A binder for this site on a PqqD family protein from unclassified Anderseniella had to satisfy two kinds of chemistry at once. The site's strands and helices offered hydrophobic side chains to cover, but mixed them with acidic groups and backbone amides, which are costly to bury without a partner. All structures and binding effects described here were computed, and none was measured.

The target sequence was: MSQQNIKSDSILIRTSQLPAAELGPDDTVLLDAERGVYYGLEGPARQIWEKLGEETTLDDICNSLIKEYDVERAQCESDTRAFLGELIENGLVKVR

The starting binder, a 122-residue nanobody, was: QVQLVESGGGLVQAGGSLRLSCAASGRTFSDYAMGWFRQAPGKERDIVAAISRRLGSSYYADSVKGRFTISRDNAKNTVYLQMNSLKPEDTAVYYCNAFGPSRYSLGEQFSWGQGTQVTVSS

Here is the predicted structure of the unmutated complex.
């Protein structure tokens, strides 16, 4: 996973918009037709993806998540950093 | 081994109806969101409709809203697409697939099936 340069205040944004199906408050389905893959984002993953539609930071993402989910800040940061690393590895998010 | 098999396609006149089915085997998908996609000649595959795993929430592409209805029967491990008021523009191969669950991950990928051809004549 590429975790270098993911600080609490690193600026993060999606690399592109993908066609998306929003399934109420908890699920989003994404299609990357060019690469032939799709993704199902649930709960926190969906919310993180939505926040990444504009420039944001790990700190801002975690602030938003702890308002909705019963999770300790340190755990939220760890899980979110890991997911952001996966998104960067797959070319879906960039660090500015 | 997971298999997703689409059926119910065919040739139909504009204004007609078809009901597509997607039978899944090798795994229970009651905890997955499910979706229908289509690919017309010369175009990329596109999302048509999707349905949540538990809440019954549905998504429809603007081009099919009010005409198509997605539903699921978890006991039969099956997803349906009722297509009414069909138009020539709906002509495509239709595919189903499954998504999630994924909380802090991109989730699992499943192979596409063969699809089912829908041809709408004017």
């Amino acid at each position: 996973m590429s975790q270098q340069n993911i600080k609490s205040d690193s600026i993060l944004i999606r690399t592109s918009q993908l066609p998306a199906a929003e399934l109420g408050p908890d699920d989003t389905v994404l299609l990357d037709a060019e690469r032939g893959v799709y993704y199902g984002l649930e709960g926190p993953a969906r919310q993180i993806w939505e926040k990444l539609g504009e420039e944001t930071t790990l700190d801002d993402i975690c602030n938003s998540l702890i308002k909705e989910y019963d999770v300790e800040r340190a755990q939220c940061e760890s899980d979110t950093r890991a997911f952001l690393g996966e998104l960067i590895e797959n070319g879906l998010v960039k660090v500015r | 081994q997971v298999q997703l098999v689409e059926s119910g396609g065919g040739l139909v006149q504009a204004g007609g109806s078809l009901r597509l089915s997607c039978a899944a085997s090798g795994r229970t998908f009651s905890d997955y969101a499910m979706g229908w996609f289509r690919q017309a000649p010369g175009k990329e595959r596109d999302i048509v409709a999707a349905i949540s795993r538990r809440l019954g929430s549905s998504y429809y592409a603007d081009s099919v809203k009010g005409r198509f209805t997605i539903s699921r029967d978890n006991a039969k491990n099956t997803v349906y697409l009722q297509m009414n008021s069909l138009k020539p523009e709906d002509t495509a191969v239709y595919y189903c697939n499954a998504f999630g669950p994924s909380r802090y991950s991109l989730g699992e990928q499943f192979s596409w099936g063969q699809g089912t051809q829908v041809t709408v004549s004017s």

Numbering ran sequentially along each chain, not by an antibody scheme. In the starting model, the binder's CDR3 loop ran along target residues Y38 to E42 and set L106 against target Y39, F83, E86, L87, N90 and L92. CDR2 covered target A21 and L23, and the framework met target L31. Each round changed the parent, meaning the best binder so far, and was judged against it.

Round 1, A33W+F99L+P101K, was a predicted loss. The tryptophan in CDR1 reached target L23 and D27 and hydrogen-bonded to E42, while the leucine kept the phenylalanine's contacts with target V29 and Y38. However, the lysine found no steady partner, binder A50 left target L23, and binder R53 lost its salt bridge to target D27. The bulky indole may have crowded CDR2, though no change was isolated.

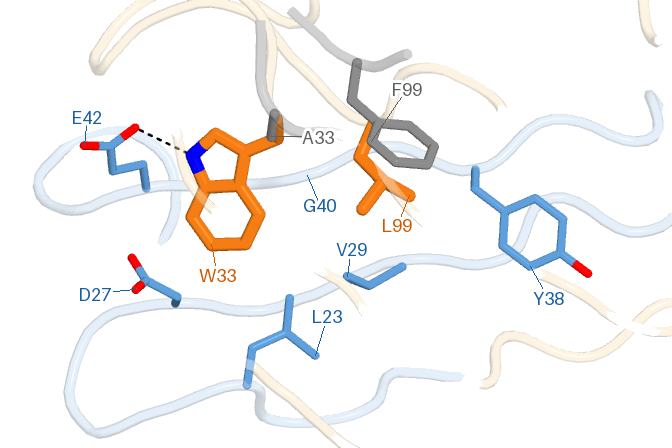
A33W and F99L near target L23, D27, V29, Y38 and E42, with the old binder laid onto the new pose; old side chains are gray, new ones orange and target residues blue. Each close-up shows one of several predicted models, with close polar atoms joined by dashes; the text goes by what most predictions agree on, which may be fewer bonds.

In round 2, R53P+R103P+L106Q was expected to hurt badly, and no reliable pose emerged. Binder R53 had paired with target D27 and E42, R103 had made a backbone hydrogen bond with target A45, and L106 had filled the hydrophobic patch. Proline has neither a charge nor a backbone NH, and glutamine is polar, so any of the three could have been responsible.

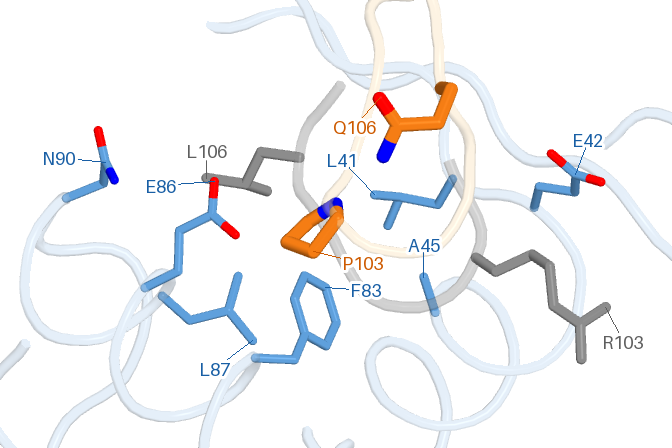
L106Q and R103P near target E42, A45, F83, E86 and L87, with the variant laid onto the earlier pose.

G107P, in round 3, was inferior by the score. The glycine had made no lasting target contact, yet with proline the complex could not be placed confidently. Lost contacts did not explain this, but proline's ring may have restricted the loop as it was then arranged.

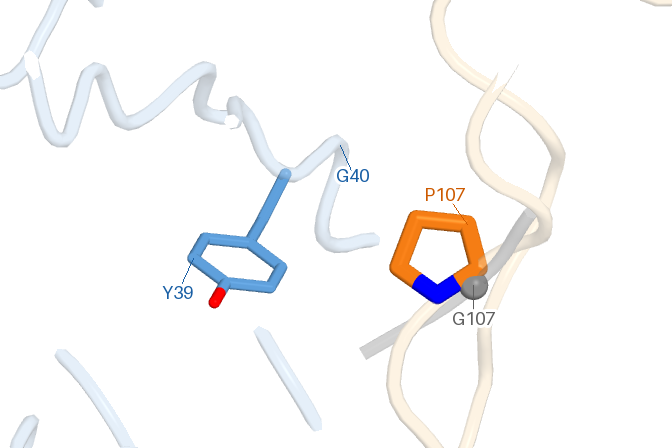
G107P beside target Y39 and G40.

Round 4 brought S52I+Y59K and a large predicted loss, with the binding mode left uncertain. In the parent's CDR2, S52 had grazed target L23 and D27, and Y59 had rested on target A21. Either branched bulk in a small space or a charge in place of an aromatic ring could have disturbed this edge.

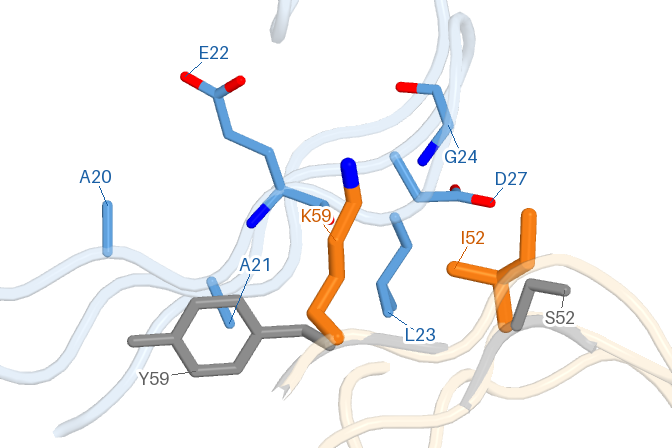
Y59K and S52I near target A21, L23 and D27, with the variant laid onto the earlier pose.

S57E+Q109D was predicted to be very harmful in round 5 and gave no convincing pose. Binder S57 had lain against target L23, and Q109 had hydrogen-bonded to the backbone of target Y38. Adding two carboxylates near an already acidic surface was one plausible cause.

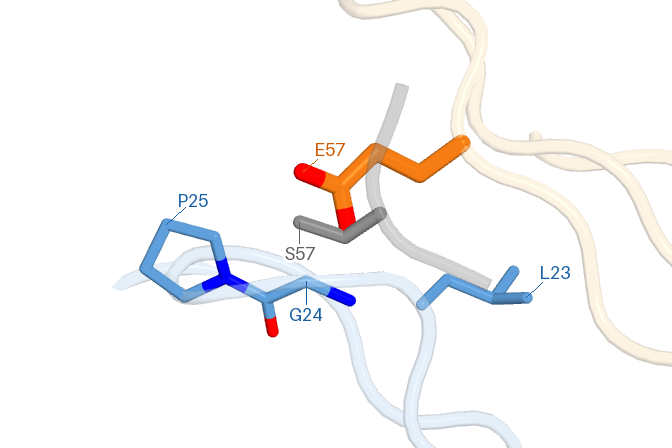
S57E beside target L23, G24 and P25.

Round 6, S102D+Q109A, was far inferior by the score, and its placement was also unresolved. Binder S102 had hydrogen-bonded to the backbone of target G40 and to E42, whose charge might repel an aspartate. Alanine at binder position 109 removed a hydrogen-bonding side chain too, so the blame could not be divided.

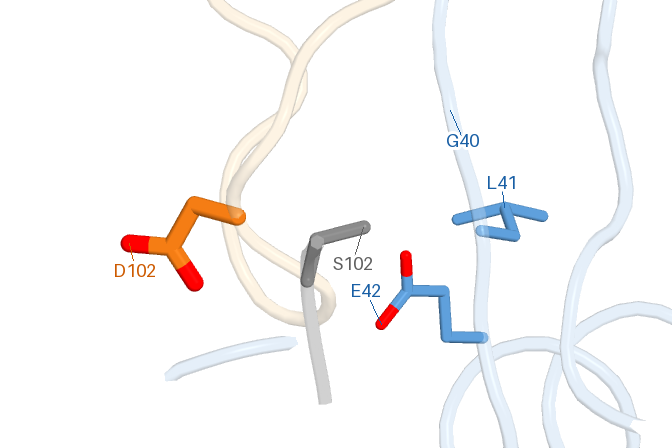
S102D beside target G40, L41 and E42.

In round 7, P101M was a predicted gain and became the parent. Proline had only brushed target E42, whereas methionine lay across target D27, G40 and E42. Binder S102 also exchanged its earlier bond to target G40 for one between the two backbones. A flexible, uncharged side chain probably filled the space better, and removing proline may have eased the backbone pairing.

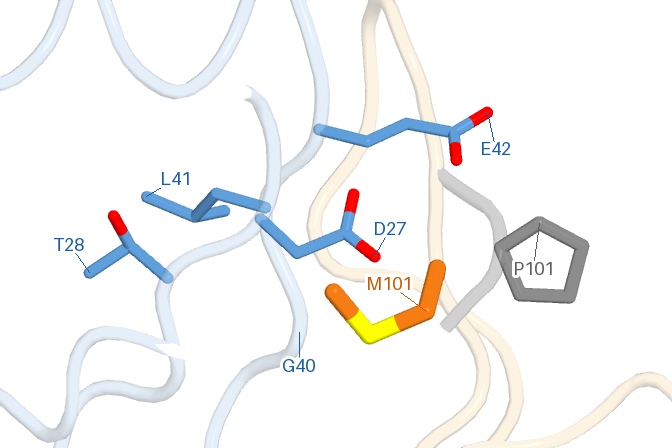
P101M among target D27, G40, L41 and E42.

Round 8's G100K+E108T was expected to help and was carried forward. Lysine, like the glycine before it, scarcely met target G40, and threonine made slight contact with target Y38 where glutamate had no steady partner. Nearby, binder G107 gained a backbone hydrogen bond with target G40 and Q109 settled against target Y38, although binder E44 left target A33. A better-seated loop or a more positive charge could account for the gain.

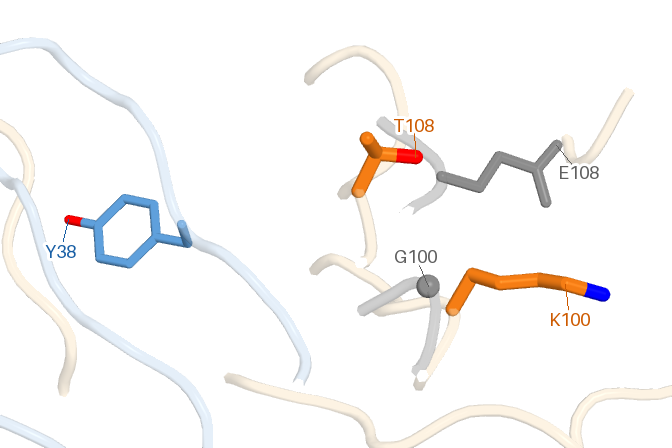
G100K and E108T near target Y38.

A large predicted loss followed from S58I+M101Y+S105M in round 9, which produced no dependable pose. Binder M101 had fitted against target D27, G40, L41 and E42, where a rigid ring might fit poorly. Both serines had touched only lightly, S58 near target L23 and S105 near target F83 and E86, and their larger replacements may also have lacked room.

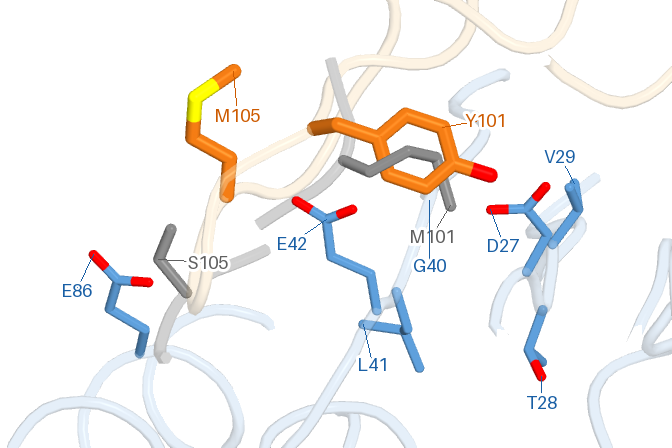
M101Y and S105M near target D27, G40, L41, E42 and E86.

Round 10 tried G107P again, and it was superior by the score and was kept. Proline gave up glycine's backbone hydrogen bond with target G40 and only skimmed that residue, so contacts did not explain the gain. Since round 3 the parent had acquired P101M, G100K and E108T, and this altered loop may have benefited from stiffening. The same change could evidently rank differently in different surroundings.

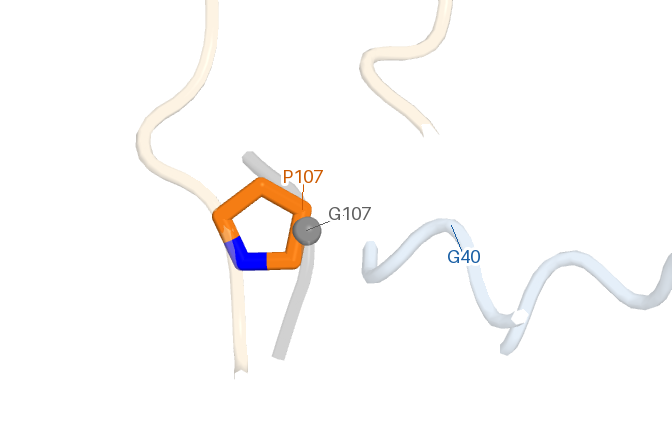
G107P beside target G40.

F99Y, in round 11, was expected to hurt severely. Tyrosine covered target V29 and Y38 just as phenylalanine had, and binder W112 even gained a hydrogen bond to the backbone of target G36. The contacts showed no clear cause, but burying an unpaired hydroxyl among hydrophobic groups would be costly.

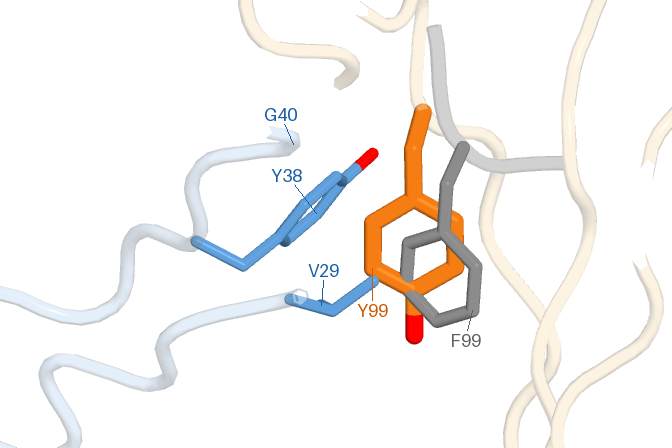
F99Y near target V29, Y38 and G40.

In round 12, Y104S+S105V+Q109E was predicted to be helpful and became the parent. Binder position 104 gave up its packing on target P44, I48, D79 and T80, position 109 lost its hydrogen bond to target Y38, and binder N97 also left that tyrosine. In exchange, V105 nestled against target Y39, F83, E86, L87 and N90, much as L106 had at the start, and its backbone bonded to E86. Binder K100 gained a backbone hydrogen bond to target Y38, and M101 reached target V29. The loop appeared to have shifted register, an effect that could not be credited to any one change.

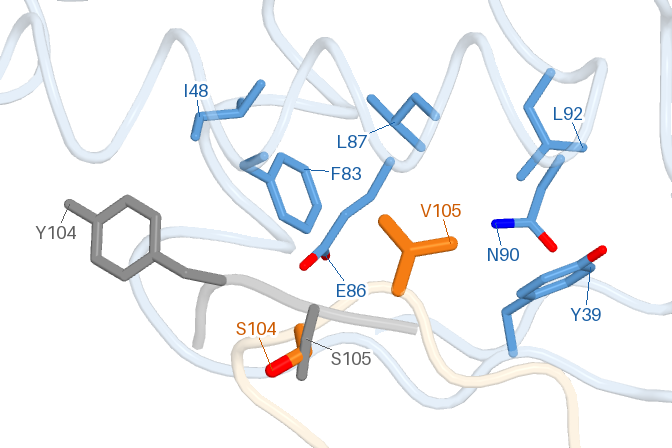
Y104S and S105V near target Y39, I48, F83, E86, L87 and N90.

Y59V+S102R proved far inferior by the score in round 13, with no trustworthy pose. Valine shortened the side chain that had covered target A21. Arginine added bulk where binder S102 paired its backbone with target G40 and E42, perhaps too tight a spot even for a favorable charge.

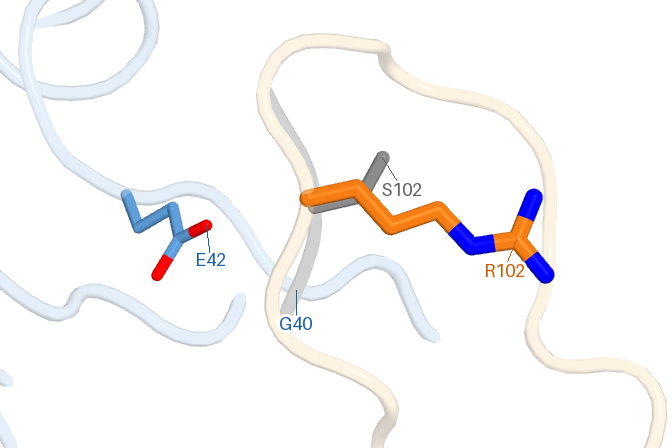
S102R beside target G40 and E42.

Round 14, R103F+P107G, was a steep predicted loss and left the pose in doubt. Binder R103 had leaned on target E42, and P107 by then sat against target V37, Y39 and N90. The pair removed a positive charge beside an acid along with proline's packing and rigidity, and either could have mattered.

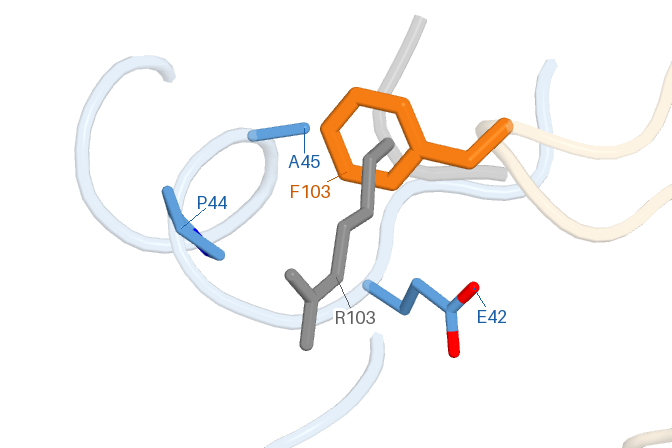
R103F near target E42, P44 and A45, with the variant laid onto the earlier pose.

In round 15, A50G+F99H was predicted to be strongly harmful, and no confident placement was found. Glycine removed the methyl group that had met target L23. Histidine put a polar ring where phenylalanine had covered target V29, L31 and Y38. This agreed with F99Y in suggesting a preference for a nonpolar ring, though histidine was not tested alone.

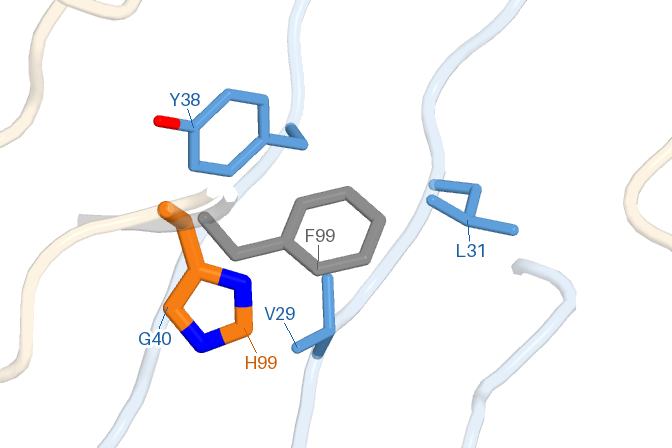
F99H near target V29, L31 and Y38, with the variant laid onto the earlier pose.

T108P was expected to hurt greatly in round 16. Threonine had paired its backbone with that of target Y38, and proline, lacking an NH, lost that bond while still packing on target V37 and Y38. Binder K100 lost its own bond to target Y38, P107 left target V37 and Y39, and binder E44 came close to the like-charged target E34. A regained bond from binder N97 to target Y38 apparently did not compensate.

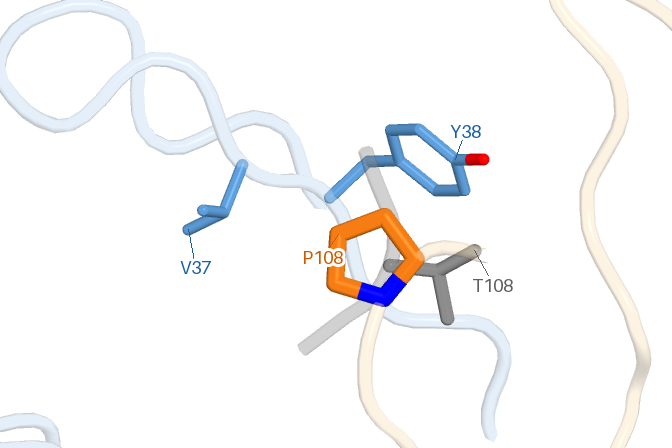
T108P beside target V37 and Y38.

Round 17, F110Y, was a large predicted loss. Phenylalanine had covered target L31, G36, V37 and Y38. Tyrosine kept the backbone bond with G36 but no longer packed on L31, and binder A98 lost its backbone hydrogen bond to target Y38. The added hydroxyl probably pushed the ring out of its hydrophobic seat.

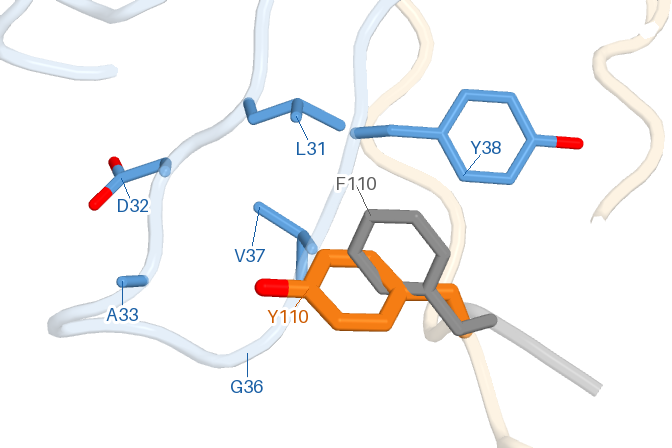
F110Y near target L31, G36, V37 and Y38.

The best design overall was the parent from round 12, carrying G100K+P101M+Y104S+S105V+G107P+E108T+Q109E, all in CDR3. It was far superior to the start by the score, and its modelled interface was confident.

Its sequence was: QVQLVESGGGLVQAGGSLRLSCAASGRTFSDYAMGWFRQAPGKERDIVAAISRRLGSSYYADSVKGRFTISRDNAKNTVYLQMNSLKPEDTAVYYCNAFKMSRSVLPTEFSWGQGTQVTVSS

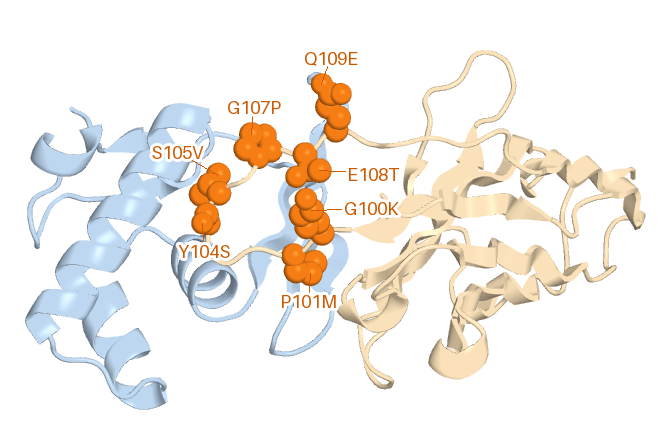
The whole final complex, with the target pale blue, the binder pale orange and side chains that differ from the start as orange spheres.

The predictions favored a CDR3 that paired its backbone with the target's, through binder F110 to target G36, T108 to Y38, and S102 to G40 and E42. Around that pairing they favored phenylalanine at binder positions 99 and 110 over target V29, L31 and Y38, a flexible methionine at 101, and an aliphatic side chain, finally V105, against target Y39, F83 and L87. Proline suited binder position 107 only after the loop around it had changed. Binder R53 beside target D27 and E42, a small residue at 102, and the CDR2 contacts with target A21 and L23 all persisted, although they were altered only in combinations. The clearest things to avoid, by these predictions, were a hydroxyl on either phenylalanine and a proline at binder position 108, where the backbone needed to pair.